# A nanobody at the surface of HypA

A tryptophan flanked by cysteines marks this site on HypA, a bacterial nickel metallochaperone involved in hydrogenase maturation. Nothing here is measured in a lab: the structures are predicted, and each effect is judged by a computed score.

Target sequence: MVSEFERVRAMLAQALAEARSRGASRITELHLVLYDSSPETEANLRQTVRELSLNTLAEHAQVILHPAPSRFICWNCCGLRFESDDPEAVCPNCGHKGFLVPPDITFALEHVEAG

Starting nanobody, numbered sequentially along its chain: QVQLVESGGGSVQAGGSLRLSCVASGDISSIAVAGWFRQAPGKEREGVAALTKSTGETYYADSVKGRFTVSLDNAKNTVYLQMNSLKPEDTALYYCAALTTEEGDGGLYVEELYWGQGTQVTVSA

Folding the sequences together gives this model.
Amino acid sequence: MVSEFERVRAMLAQALAEARSRGASRITELHLVLYDSSPETEANLRQTVRELSLNTLAEHAQVILHPAPSRFICWNCCGLRFESDDPEAVCPNCGHKGFLVPPDITFALEHVEAG
Amino acid sequence: QVQLVESGGGSVQAGGSLRLSCVASGDISSIAVAGWFRQAPGKEREGVAALTKSTGETYYADSVKGRFTVSLDNAKNTVYLQMNSLKPEDTALYYCAALTTEEGDGGLYVEELYWGQGTQVTVSA
């Protein structure tokens, strides 16, 4: 399992490579999909990005977090998978409540705004 | 990769009890949900019971509620199905199943559903 710190480092490397390929002088926004939206997770993520972006094109980037929909499995329908923003989500095929599938990771890079 | 091995199947008269076991091995830390399915001859596979590893939340098919209990022993990486008050209609091949979550390409989650080989339960009238 890759640590949260290492994941942020890899994400920033990807963002910087993309910005450089466009000839940009800086990254203005980092858009991240957030799979665990607790306030503690958000604060830790923002702090880690700030620390690792120092002296890079991303040093002053605004971090914009986008919550991802939750993923579920319906055991009644032999493992049917579905997504929903509703924590009480029910299976679209049978109406039984689904099981929430917790994510292994907290975030992923969605896109980069650069200038 | 996860491997699942069931045991505890057999023949019993109606009203009897059996306890099925499923031992998980491999990347067991990735298991999010574990439980049981069954398939009677000529019928589609159906969900029987399951539980969430992190919270212990359970699911039971209506046909088994109050008679079957699913449980987990984390120390042994084993999920159990206690089957009481068995009926002839419970006769089926019972499968252990586990849903895993793994990081895929680009950091996105990949969910895989792994199956055991099955253990036969036969309930005679």

The target's W75 meets binder residues V33, F37, A50, Y59, A97 and L113, while the binder's CDR3 loop reaches the target's V101–I105 stretch. Each variant is built on the parent sequence, the best design so far, and its substitutions are kept only if it is superior.

## CDR1 and the aromatic residue of CDR3

What follows from enlarging a side chain in both CDR1 and CDR3, with V33I/Y109W?

Result: The pair is predicted to improve binding, and this variant becomes the parent sequence. I33 keeps valine's contacts with target W75 and F99 and adds V101. W109 keeps tyrosine's contacts with target Y35, P103 and I105, adds R71, V101, P102 and D104, and forms a backbone hydrogen bond with R71. Broader packing probably helps, though neither substitution can be credited alone.

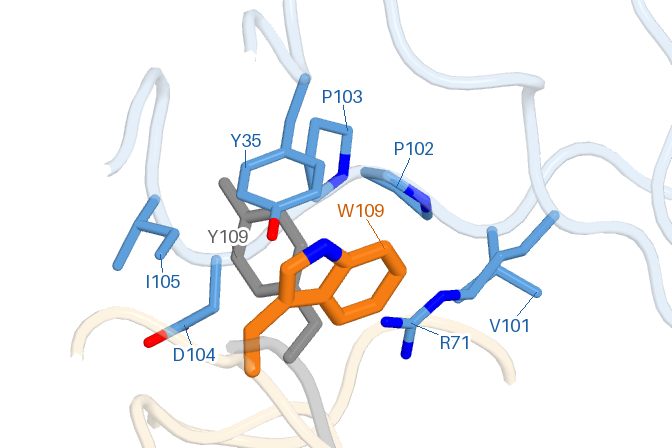
Y109W is shown with target Y35, R71 and V101–I105, the old side chain in gray, the new in orange and the target's residues in blue. Dashes in these pictures mark polar contacts in a single prediction; a bond that most other predictions lack is treated as absent in the text.

How does a smaller ring, W109F, compare?

Result: It is predicted to be neutral, so W109 stays. Phenylalanine packs against only target Y35, P103 and I105, which suggests that tryptophan's extra reach is dispensable.

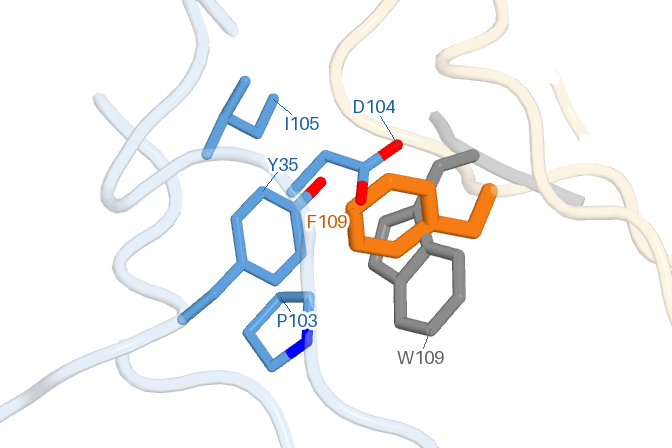
W109F is shown with target Y35, P103, D104 and I105.

What about I33T/T101L, which moves a hydroxyl into CDR1 and takes one out of CDR3?

Result: This variant is far inferior by the score. In the parent sequence, I33 lies against target W75, F99 and V101, while binder T101 only grazes the target. The variant cannot be placed reliably, so contacts cannot tell us which substitution is responsible.

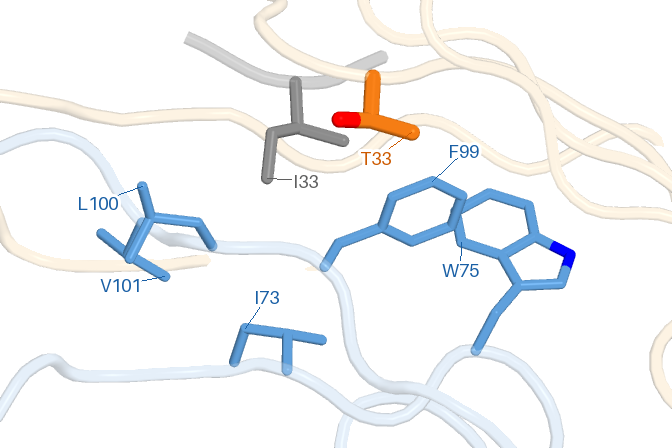
I33T is shown with target I73, W75 and F99–V101.

## Around the target's W75 and F99

Does it matter if CDR2 trades a hydroxyl for a methyl group, as in T52V?

Result: The score is essentially unchanged. T52 skims target F99, L100 and P102, and the similarly shaped valine settles against F99 without evident benefit.

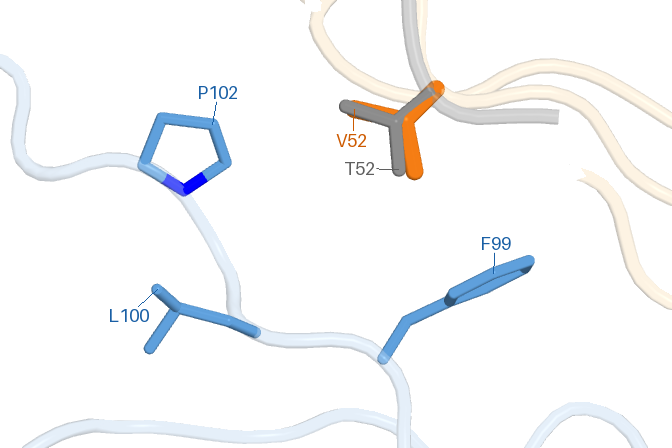
T52V is shown with target F99, L100 and P102.

What does A97R do at the base of CDR3?

Result: It is computed to be strongly unfavorable. A97 sits directly against target W75, and with arginine no dependable pose emerges. A long, charged side chain probably cannot fit where a methyl group meets the ring.

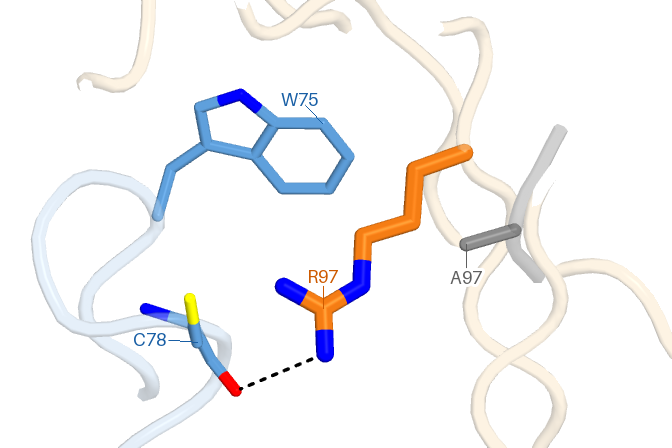
A97R is shown with target W75 and C78.

How does L51H/L113Y fare, with rings replacing leucines in CDR2 and CDR3?

Result: The pair is expected to reduce affinity. Binder position 51 stays at the fringe of target F99. Y113 keeps leucine's contact with target W75, adds C78 and G79, and hydrogen-bonds to the G79 backbone, while binder R45 loses target C78. These contacts do not readily explain the decline.

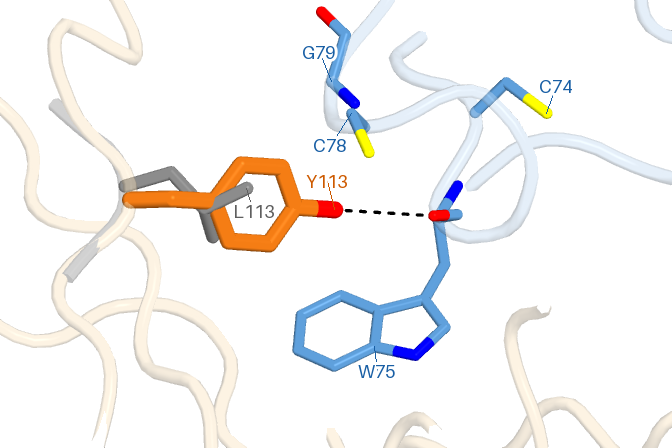
L113Y is shown with target C74, W75, C78 and G79.

And if CDR1 gains a ring while CDR2 gives one up, in A34F/Y59S?

Result: This is predicted to impair binding. Binder position 34 hardly reaches target W75 either way. Y59 packs against target W75, N76 and F99 and hydrogen-bonds to N76, whereas serine retains only F99. That loss is a plausible cause, although the bulk of F34 may also matter.

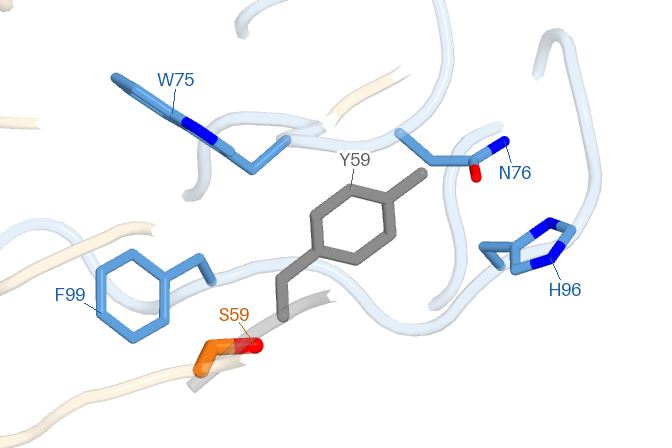
Y59S is shown with target W75, N76, H96 and F99.

## Along the target's V101–I105 loop

What is the effect of I33V/W109G?

Result: It is predicted to be strongly deleterious. V33 gives up target V101, and G109 keeps none of tryptophan's contacts. Since phenylalanine is tolerated at 109, the absence of any ring may be the main cost, but the two substitutions are not separated.

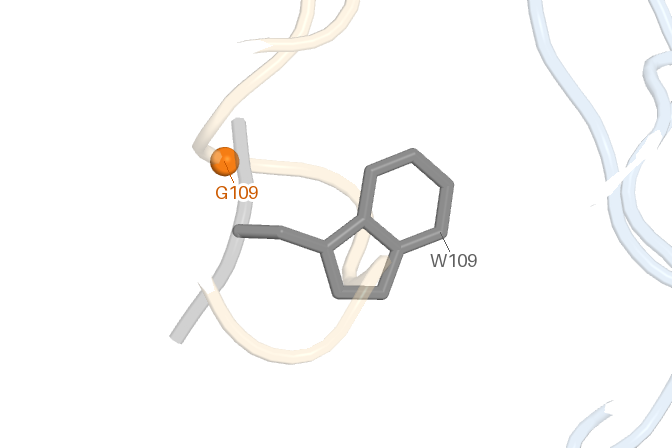
W109G is shown with no target residue near enough to be drawn.

Where does I33Q/T101Y lead, with an amide in CDR1 and a ring in CDR3?

Result: It scores about level with the parent sequence. Q33 preserves isoleucine's packing and hydrogen-bonds to target W75 and the L100 backbone. Y101, unlike the peripheral threonine, lies along target P102–D104 and bonds to the P102 backbone. Losses elsewhere, including binder W36's backbone hydrogen bond to target W75, may offset these gains.

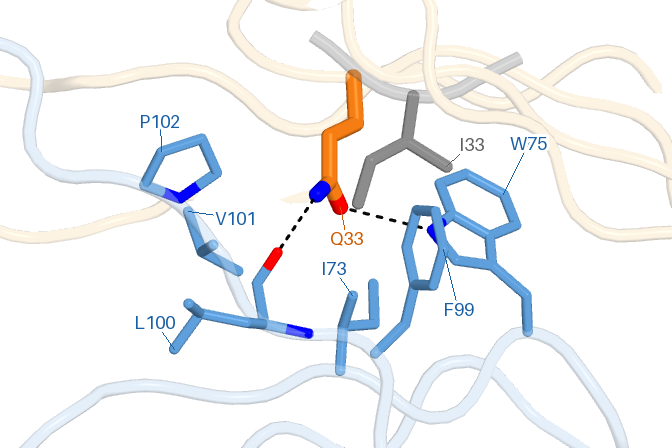
I33Q is shown with target I73, W75 and F99–P102.

What happens when the neighboring CDR1 residue grows, in A32I?

Result: The substitution is computed to be unfavorable. Its contact shifts from target P102 to V101, and binder E103 loses target D104, I105 and its salt bridge to R7. The added bulk may nudge CDR3 out of position.

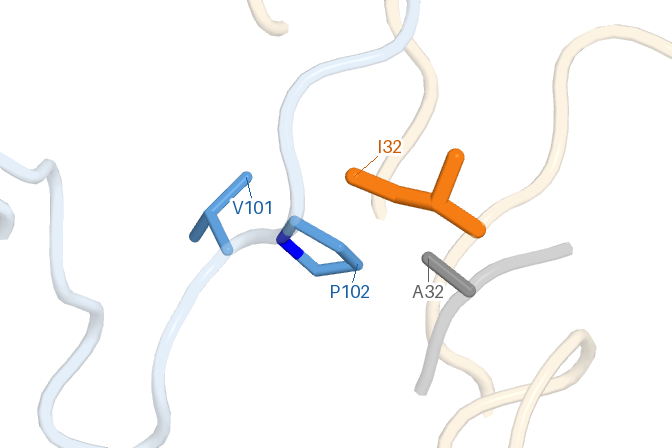
A32I is shown with target V101 and P102.

## Beside the target's I73 and W75

How is a branched side chain received at the end of CDR1, in G35I?

Result: It is expected to reduce affinity sharply. Binder G35 only just meets target W75, and the isoleucine variant has no trustworthy pose. Glycine probably leaves room that the target's ring needs.

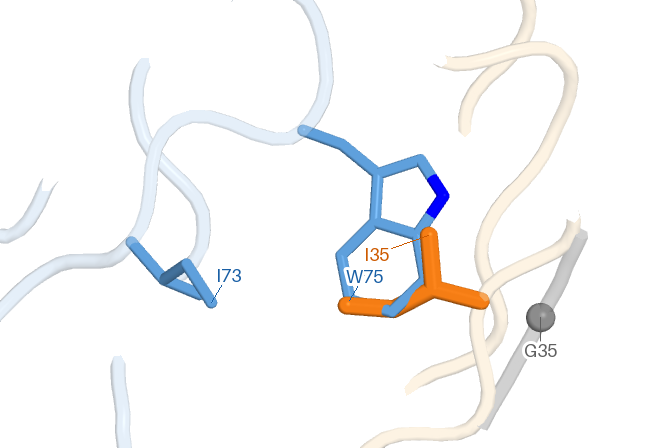
G35I is shown with target I73 and W75.

What comes of shortening a CDR3 side chain with L113V?

Result: The variant is inferior by the score. Leucine rests against target W75, whereas valine merely brushes I73 and R81, and binder Y59 loses its hold on target N76. Valine may be too short to support this edge of the interface.

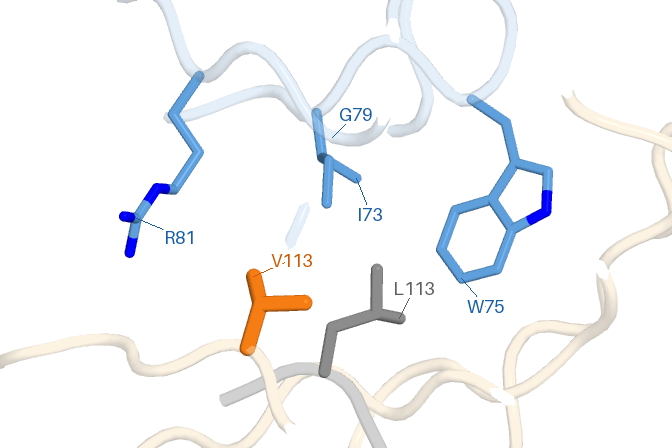
L113V is shown with target I73, W75, G79 and R81.

Suppose a glycine and a tyrosine swap places, in G35Y/Y59G: what then?

Result: The swap is predicted to impair binding severely. It puts bulk beside target W75 and removes the binder ring that meets W75, N76 and F99. Either could be costly, and there is no reliable pose to inspect.

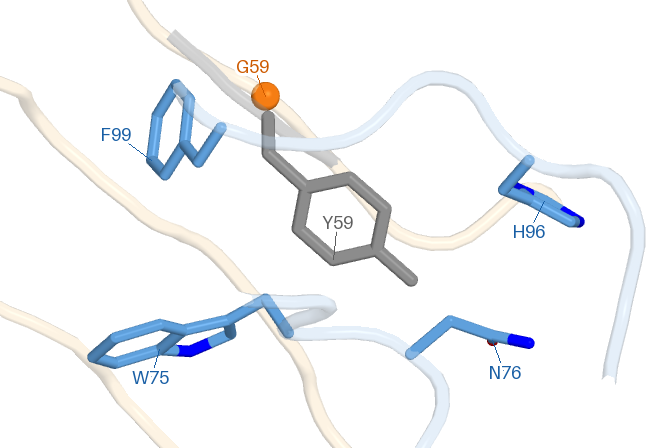
Y59G is shown with target W75, N76, H96 and F99.

## CDR3 and its surroundings

What if two acidic CDR3 residues are replaced, in E102R/E103F?

Result: The change is predicted to be neutral. Binder position 102 has little contact before or after. F103 gives up glutamate's salt bridge to target R7 and the backbone hydrogen bond to D104, but keeps I105 and adds A108, so nonpolar packing may compensate.

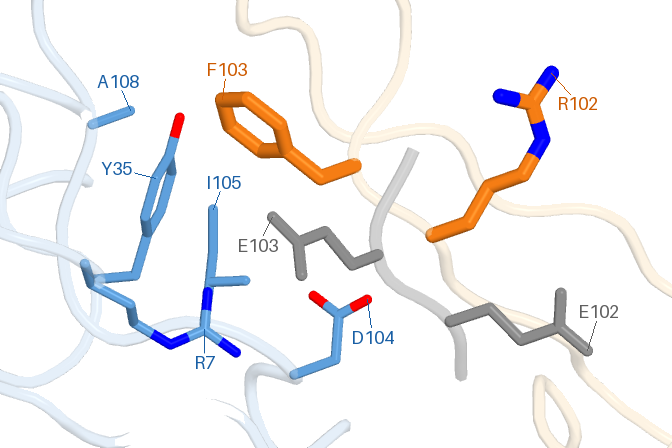
E102R/E103F is shown with target R7, Y35, D104, I105 and A108.

What does removing the side chain next to binder W109 do, in L108G?

Result: It is expected to enhance affinity, and G108 joins the parent sequence. Both leucine and glycine only skirt target Y35 and I105. Elsewhere, binder T101 gains a hydrogen bond to target D104, and binder T52 replaces A32 against target P102. The benefit seems indirect, perhaps because glycine lets the loop bend more comfortably.

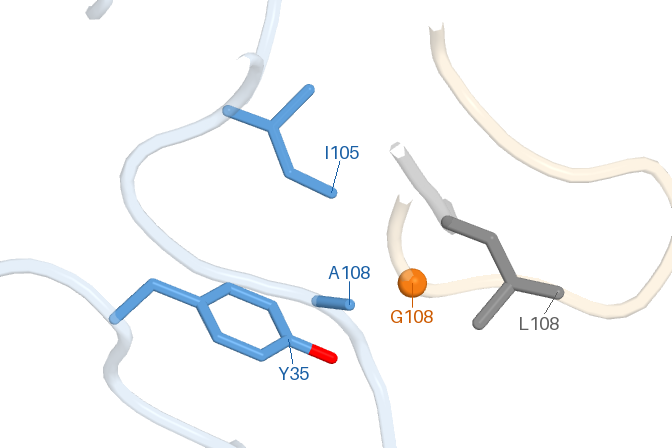
L108G is shown with target Y35, I105 and A108.

How does this parent sequence respond to G35L/W109Y?

Result: The pair is computed to be highly unfavorable, and no convincing pose is found. Tyrosine at 109 packs against the target in the starting design, so suspicion falls on L35 crowding target W75, in line with G35I.

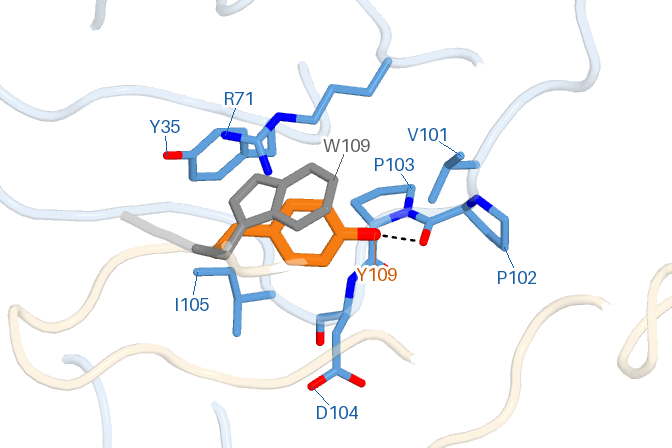
W109Y is shown with target Y35, R71 and V101–I105.

What of K53R/L99V, in CDR2 and CDR3?

Result: Predicted binding is about the same. Neither residue at binder position 53 makes lasting contact. V99 loosens leucine's packing against target I73 and V101, apparently at little cost.

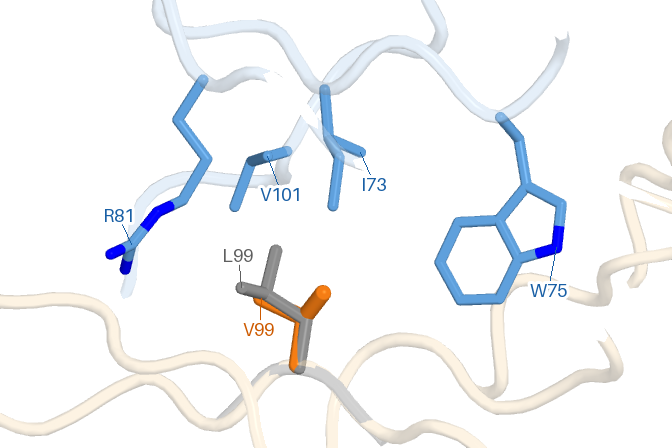
L99V is shown with target I73, W75, R81 and V101.

Does moving a branch point matter, as in L113I?

Result: It is computed to be neutral, and L113 stays. In this parent sequence leucine rests against target I73, while isoleucine only grazes I73 and R81. Valine makes similar light contacts in the earlier background, so these alone do not explain the differing outcomes.

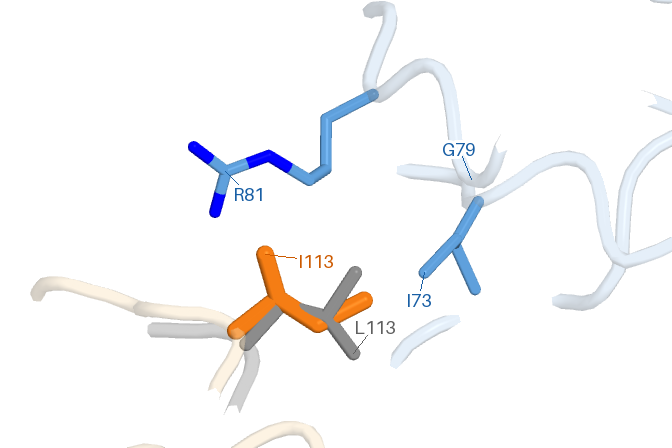
L113I is shown with target I73, G79 and R81.

## The whole interface

The best design carries V33I/L108G/Y109W. It is far superior to the start by the score, and its interface is predicted with moderate confidence.

Final sequence: QVQLVESGGGSVQAGGSLRLSCVASGDISSIAIAGWFRQAPGKEREGVAALTKSTGETYYADSVKGRFTVSLDNAKNTVYLQMNSLKPEDTALYYCAALTTEEGDGGGWVEELYWGQGTQVTVSA

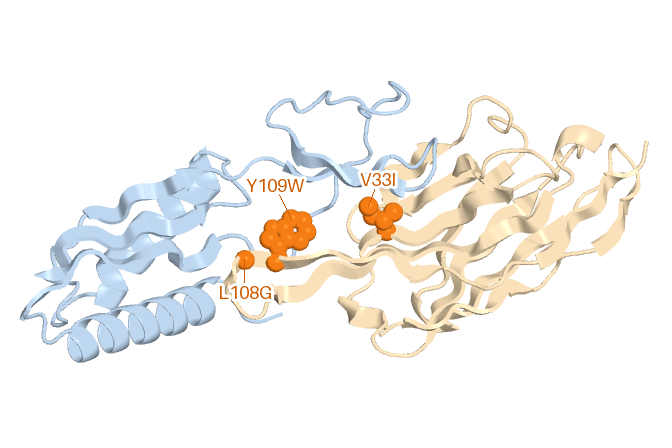
The final complex is shown with the target in pale blue, the binder in pale orange and the side chains that differ from the start as orange spheres.

What, then, does HypA want from a binder? The predictions favor a snug, largely nonpolar pocket for target W75, lined by binder I33, F37, A50, Y59 and A97, with glycine at 35 leaving room and Y59 also hydrogen-bonding to target N76. Against target Y35 and the V101–I105 loop, they favor an aromatic residue at binder position 109, tryptophan or phenylalanine, and glycine at 108. Leucine or isoleucine suits position 113, while binder positions 52, 53, 99, 102 and 103 tolerate the substitutions tried.

Above all, the predictions argue against bulk at binder position 35 and arginine at 97. They also disfavor isoleucine at 32, valine at 113 and, on the evidence of paired substitutions only, stripping the rings from 59 or 109.